Substitutions in an antibody Fv against an HTH LytTR-type domain

The target is an HTH LytTR-type domain-containing protein from Sporanaerobium hydrogeniformans.

Target sequence, whose residues carry no prefix: MTTKNKQLQVAVSRILYADYQDRCVCIHLKDCTVPVSGSFATLCGLLGPYPQFQPCFKGVLVNLKEVRELGGDSLVLKNGERLPVSRRLQRQVQQQRLSLAEGSLRGEWL

Starting Fv, numbered sequentially along its heavy (H:) and light (L:) chains: VH: EVQLVESGGGLVQPGGSLRLSCAASGFRFRHYALNWVRQAPGKGLEWVGFIRRKLYNYTTEYSTSVKGRFTISRDNSKNTLYLQMNSLRAEDTAVYYCARGKPGTQLNFWGQGTLVTVSS VL: DIQMTQSPSSLSASVGDRVTITCRASSSVYTLHWYQQKPGKAPKLLIYDADELYSGVPSRFSGSGSGTDYTLTISSLQPEDFATYYCQQFKDGRQTFGQGTKLEIK

Structure prediction before any mutation:
């Protein structure tokens, strides 16, 4: 993935989530939001090797390592931001979150 | 360059109404939650409320001190945030700031503020 | 709503001093931010998510804490640091500022 937005470089660990709205693909970092070129599908493919990234809603890809709470129709990030979770995806989000926790004894998940 | 410019402050009698505006530029307006924060003269900051971005169908939240009296809205075609204040009281006297942020995230851009004075 | 109590309410200090300001929540919060405000100006973000330094903020500012207890530290006070400092919490769609700590020259 390459962006032309002023030499920005994005470390995967700083990504909270990505979304697609108003014909803009955006990466949401802890302190800013960066528009990126290309399709949302392309971004999802590029992040696919990183198991923490999971679709949770139409046009929303969340970093599960940044999730504090997972509810039935929403989740809360460690920074307090709430994202919607579709009914269709809720089970997959929960299952992937549990899968990531199996590799950790420290309870970094909420 | 991100800019937020408040306007519409002034003197109003108790029980009156006033509408504040915040003109936004330099960012994709629809992608951000927008906040109102006020500060009474010589006092601390008080969150008034916010309006969420398009992902959440622009829902709102209010502090208990203003709920039922104040209404936050946005006009995304004009990149403008509004605060409609009704049933104004003396304790509503403050400088009113608009600020860009997300729920549970930092308020990293603020306007200059507009003064509202509620007095007979 | 969650109440945020800052200590001290005011503080006198000299240039070069190490200054510590605390913020205590009435119950656990999701996140906490620190702001600086000078007279006649809008607040400026210093620290977000308890311990993250905002872009352009001098490294003498630092934050720490979790749960209910949070601290802002200025390691070597400079003349431009005399201001009022606020903490801000967020939980469940609601936000609360602390009452502020005024830092004055001694």
């Amino acid at each position: 993935m390459t962006t032309k937005n002023k030499q920005l470089q994005v470390a995967v660990s700083r990504i909270l989530y990505a979304d697609y709205q108003d014909r803009c693909v955006c990466i949401h970092l802890k302190d800013c939001t960066v528009p990126v070129s290309g399709s949302f599908a392309t971004l999802c493919g590029l992040l696919g090797p990183y198991p923490q990234f999971q679709p949770c809603f139409k046009g929303v890809l969340v970093n599960l390592k940044e999730v504090r709470e997972l509810g039935g129709d929403s989740l809360v990030l460690k920074n307090g931001e709430r994202l919607p979770v579709s009914r269709r995806l809720q089970r997959q989000v929960q299952q992937q979150r549990l899968s990531l926790a199996e590799g950790s004894l420290r309870g970094e998940w909420l | 360059e991100v800019q937020l410019v408040e306007s519409g402050g002034g003197l109003v009698q108790p029980g009156g109404s006033l509408r504040l505006s915040c003109a936004a530029s330099g960012f994709r307006f629809r992608h951000y939650a927008l906040n109102w924060v006020r500060q009474a003269p010589g006092k601390g900051l008080e969150w008034v409320g916010f309006i969420r971005r398009k992902l959440y169908n622009y829902t709102t939240e209010y502090s208990t001190s203003v709920k039922g009296r104040f209404t936050i809205s946005r006009d995304n075609s004009k990149n403008t945030l509004y605060l409609q204040m009704n049933s104004l009281r003396a304790e509503d006297t403050a400088v009113y700031y608009c600020a860009r942020g997300k729920p549970g995230t930092q308020l990293n851009f603020w306007g200059q503020g507009t003064l509202v004075t509620v007095s007979s | 709503d969650i109440q945020m109590t800052q200590s001290p309410s005011s503080l006198s200090a000299s240039v070069g001093d190490r200054v510590t300001i605390t913020c205590r929540a009435s119950s656990s919060v999701y996140t906490l931010h620190w702001y600086q405000q000078k007279p006649g100006k809008a607040p400026k973000l210093l620290i977000y998510d308890a311990d993250e330094l905002y872009s352009g903020v001098p490294s003498r500012f630092s934050g720490s804490g979790s749960g209910t207890d949070y601290t802002l530290t200025i390691s070597s006070l400079q003349p431009e640091d005399f201001a009022t400092y606020y903490c801000q919490q967020f939980k469940d769609g609601r936000q609360t500022f602390g009452q502020g700590t005024k830092l004055e020259i001694k």

All structures and outcomes here are predictions from a structural model, plausible but untested by experiment.

What does H:Q106M in CDR-H3 do? The variant comes out ahead in the prediction. Glutamine donates a hydrogen bond to the backbone of K30, whereas methionine lies against D31, so nonpolar contact seems to suit this target loop better. The substitution joins the parent sequence, the best design so far.

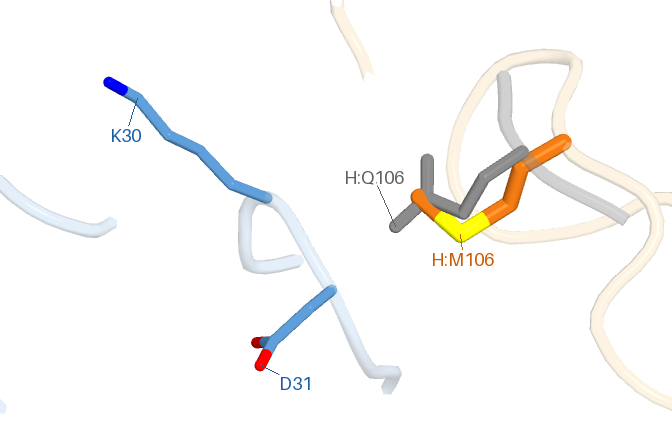
H:Q106M beside K30 and D31, with the old side chain gray, the new one orange and target residues blue. Here and below, any dashes link polar atoms that lie close in one sampled model; only those that persist from model to model count as bonds in the text.

How does H:G104V, in the same CDR, fare? The modelled interaction gets weaker, and glycine stays. Neither residue touches the target consistently, and new contacts elsewhere (H:K54 with D22, H:K102 with C32) do not explain the loss. Branched valine may restrict a loop that needs glycine's flexibility.

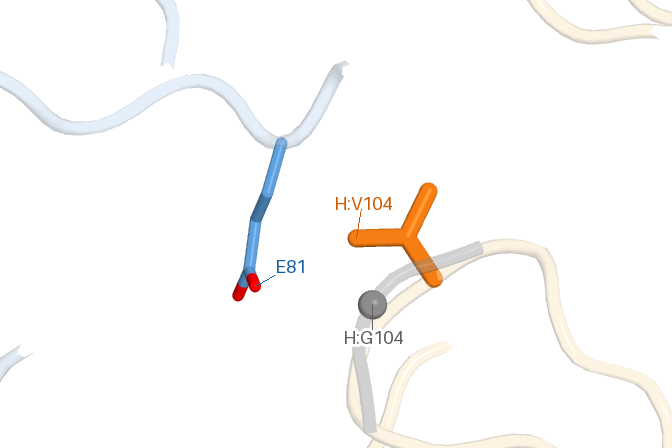
H:G104V near E81, with the old binder laid onto the new pose.

What happens with L:Y30W in CDR-L1? The prediction is about level, so the parent sequence keeps tyrosine. Both rings rest on R68, V76 and G80, and both residues hydrogen-bond to R68 through their backbone. Tryptophan gives up tyrosine's packing and hydrogen bond with E69, while H:K102 gains contact with C32.

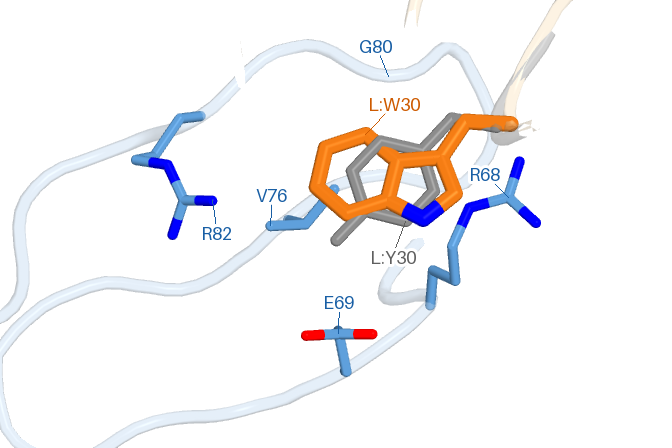
L:Y30W with R68, E69, V76, G80 and R82.

And L:Y30R? This variant falls far behind in the prediction, and the model finds no reliable way to dock it. Arginine removes the aromatic ring and would bring a positive charge near R68 and R82, a likely source of repulsion.

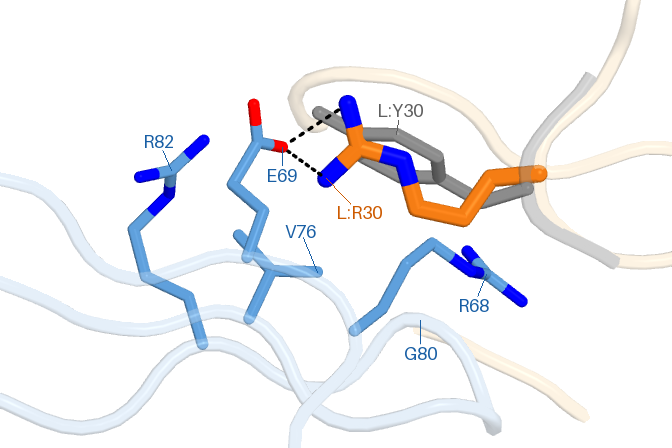
L:Y30R with R68, E69, V76, G80 and R82.

What about the opposite charge, L:Y30D? It comes out behind the parent sequence in the prediction. Aspartate keeps the backbone hydrogen bond and forms a salt bridge with R68, but loses E69 and V76. Covering this patch with a broad ring appears to matter more than pairing charges.

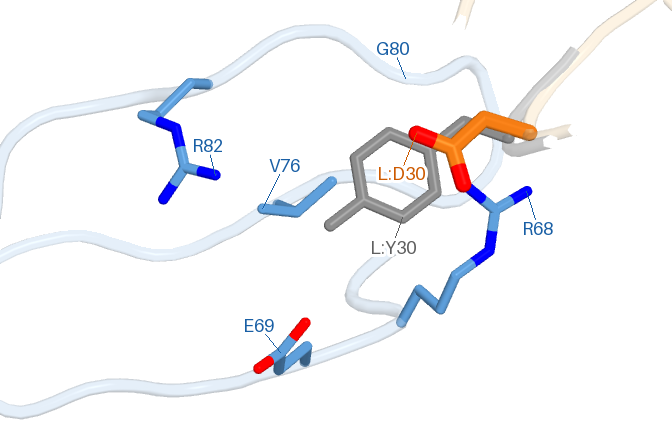
L:Y30D with R68, E69, V76, G80 and R82.

How does the framework substitution L:Y48R turn out? The modelled interaction gets much weaker, with no dependable arrangement of the complex. Tyrosine, which is retained, lies against K30 and D31. Arginine could in principle pair with D31, but it may repel K30 and lacks the ring's rigid surface.

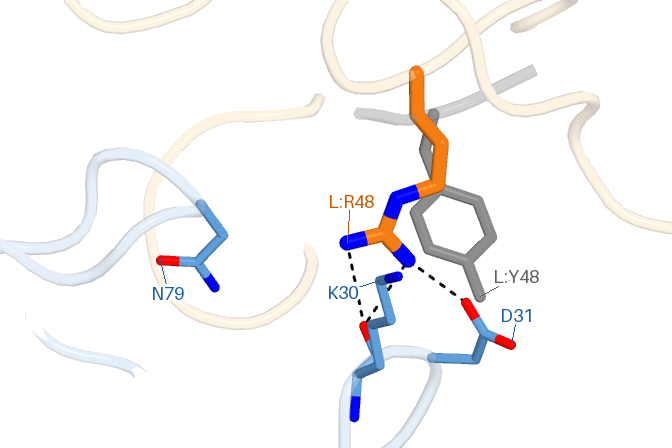
L:Y48R with K30, D31 and N79.

What follows from H:P103K in CDR-H3? The variant lands far behind in the prediction, its placement on the target uncertain. Proline has no lasting target contact, so lost contacts offer no explanation. A long, charged side chain may be hard to accommodate here.

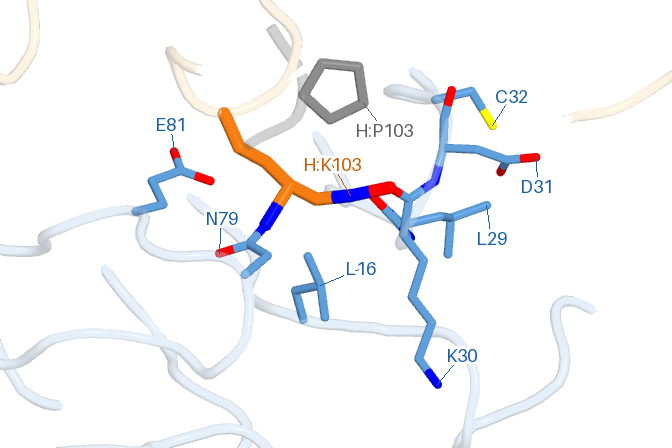
H:P103K with L29, K30, D31, C32, N79 and E81.

What is the effect of H:L55Q in CDR-H2? The modelled interaction gets far weaker, and no convincing complex emerges. Leucine sits on F57, V60 and P84, while its backbone hydrogen-bonds to Q21. A polar amide is probably a poor match for that hydrophobic cluster, and leucine stays.

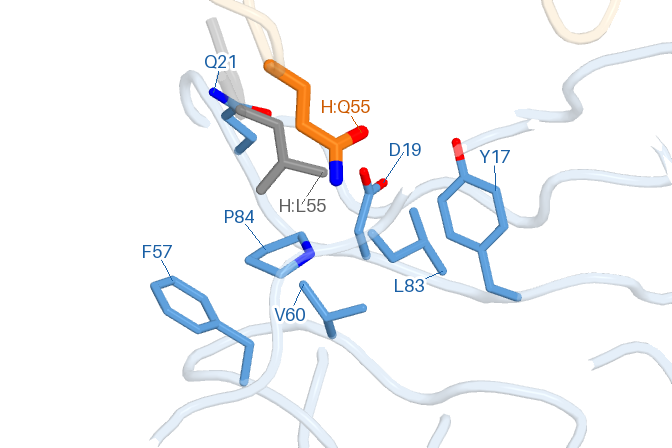
H:L55Q with Q21, F57, V60 and P84.

Where does H:H31M in CDR-H1 leave the design? It comes out ahead in the prediction. Histidine touches Q21 and C24 and hydrogen-bonds to the Q21 backbone. Methionine trades the Q21 contacts for C26 while keeping C24, and H:R28 now meets P35. A long, flexible side chain may fit this strand surface better. The substitution is carried forward.

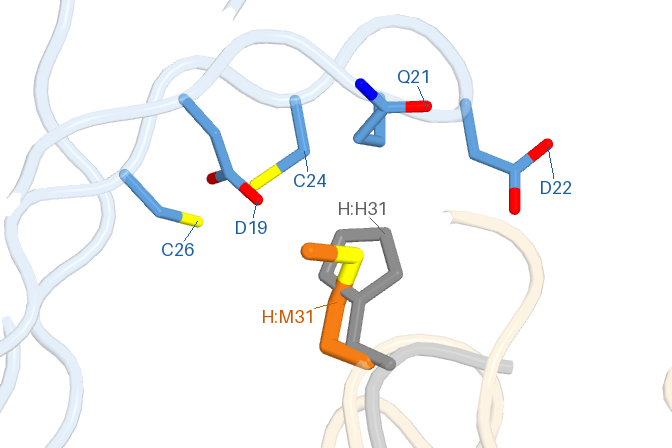
H:H31M with Q21, C24 and C26.

What does L:Y30W do with H:M31 in place? This time the modelled interaction gets stronger, and tryptophan enters the parent sequence. It keeps the backbone hydrogen bond to R68 and the packing on R68 and V76, but lets go of E69 and G80. Elsewhere, H:T105 hydrogen-bonds to the N79 backbone and H:K102 touches C32, although H:K54 loses its salt bridge to D22 and H:R52 approaches the like-charged R82. These mixed shifts give no clear cause, but the value of the larger ring seems to depend on the surrounding sequence.

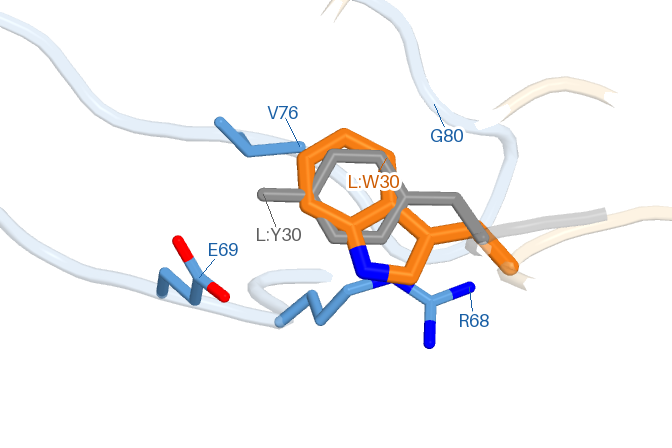
L:Y30W with R68, E69, V76 and G80.

How does the pair H:K102V/L:T31S, in CDR-H3 and CDR-L1, perform? It comes out behind in the prediction and is dropped. Lysine lies along L29 to C32 and hydrogen-bonds to the backbones of L29 and C32. Valine cannot make those side-chain bonds and touches only D31 and C32. Serine keeps threonine's contact with N79 and adds a hydrogen bond to its backbone, while H:K54 regains its salt bridge. The lost bonds at H:102 are a plausible cause, though neither substitution is tested alone.

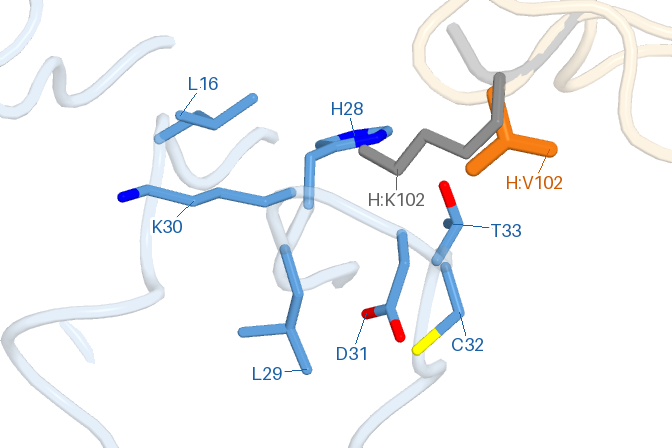
H:K102V with L29, K30, D31, C32 and T33.

And H:P103M/L:F90Y, in the two third CDRs? The modelled interaction gets weaker, leaving the parent sequence unchanged. Proline only grazes Y17, N79 and E81, whereas methionine presses against the last two. Tyrosine rests on G80 as phenylalanine does. Meanwhile H:Y56 gains a hydrogen bond to the R82 backbone but loses P84, and H:T105 loses its bond to N79. Bulk at H:103 may displace the loop, but the added hydroxyl at L:90 could also contribute.

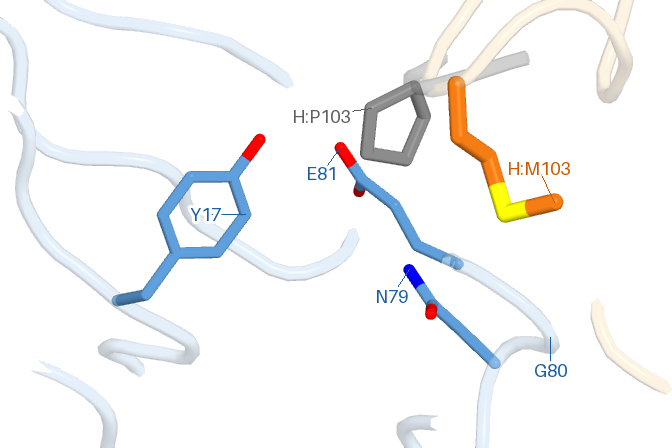
H:P103M with Y17, N79, G80 and E81.

What does H:G104V do in the current parent sequence? Again it comes out behind in the prediction. Like glycine, valine makes no persistent target contact, but neighboring H:T105 loses its hold on N79 and G80. This is consistent with an indirect effect on loop shape.

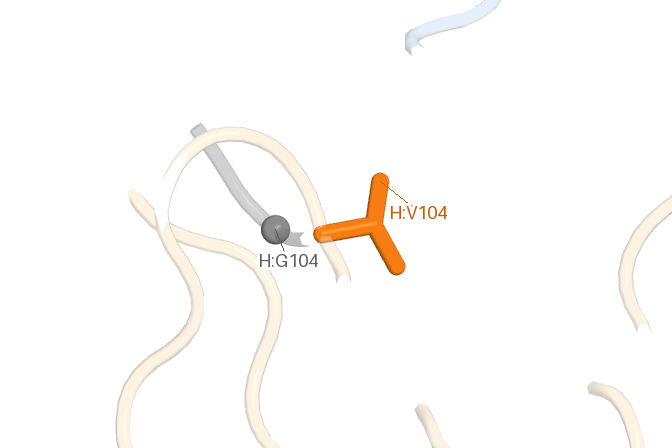
H:G104V, with no target residue close enough to be drawn.

What comes of H:K102Q/H:P103G in CDR-H3? The variant comes out far ahead in the prediction, and both substitutions are kept. Glutamine preserves lysine's hydrogen bonds to the L29 and C32 backbones and adds one to T33, though its packing narrows to D31 and C32. Glycine only brushes N79 and E81. H:Y32 gains contact with T33, while H:T105 releases N79 and G80, so those contacts appear dispensable. A more flexible loop may let the amide settle into place, but the credit cannot be divided between the two substitutions.

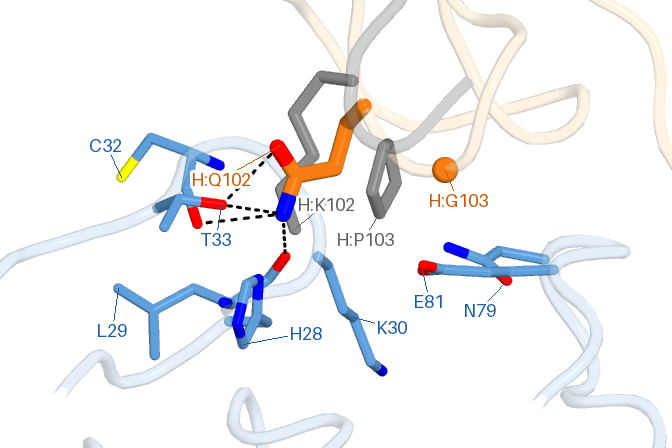
H:K102Q/H:P103G with L29, C32, T33, N79 and E81.

How does H:M31R in CDR-H1 compare? The modelled interaction is essentially unchanged, and methionine remains. Methionine now lies against Q21 and C26. Arginine keeps C26, hydrogen-bonds to the Q21 backbone and forms a salt bridge with D19, while H:Y32 loses T33. Reaching C26 may matter more than charge.

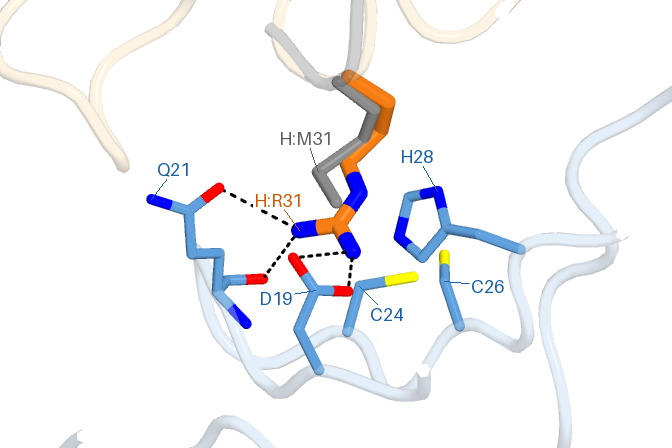
H:M31R with D19, Q21, C24 and C26.

Which design is best overall? It carries H:H31M/H:K102Q/H:P103G/H:Q106M/L:Y30W and comes out far ahead of the starting Fv in the prediction, with a confidently modelled interface.

Final sequence: VH: EVQLVESGGGLVQPGGSLRLSCAASGFRFRMYALNWVRQAPGKGLEWVGFIRRKLYNYTTEYSTSVKGRFTISRDNSKNTLYLQMNSLRAEDTAVYYCARGQGGTMLNFWGQGTLVTVSS VL: DIQMTQSPSSLSASVGDRVTITCRASSSVWTLHWYQQKPGKAPKLLIYDADELYSGVPSRFSGSGSGTDYTLTISSLQPEDFATYYCQQFKDGRQTFGQGTKLEIK

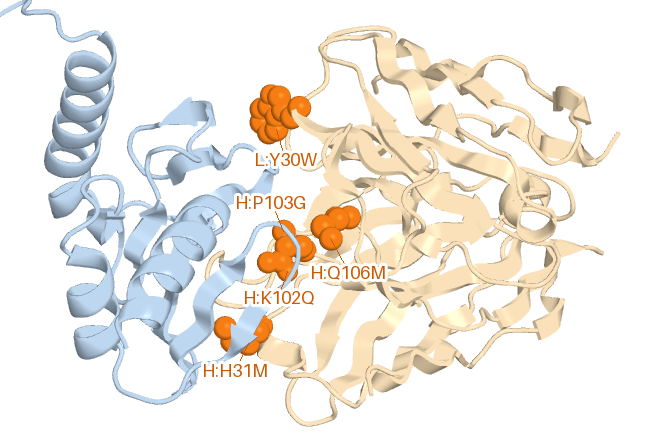
The final complex, with the target pale blue, the binder pale orange and side chains that differ from the start as orange spheres.

What does this target want from a binder? The predictions favor hydrophobic leucine at H:55 against F57, V60 and P84, an aromatic ring at L:30 over R68 and V76, and tyrosine at L:48 against K30 and D31. They favor a long side chain at H:31 that reaches C26, and methionine at H:106 beside D31. In CDR-H3, they prefer glutamine at H:102, hydrogen-bonding to L29, C32 and T33, together with glycines at H:103 and H:104. H:R53, bonded to Y17 and D19, and H:Y56, lying along R82 to P84, also carry the modelled interface, though neither is varied.

The predictions argue against charge at L:30, arginine at L:48, a polar amide at H:55 and valine at H:104. Less certainly, they disfavor long side chains at H:103 and a short nonpolar one at H:102. An extra salt bridge is no guarantee of stronger predicted binding on this surface.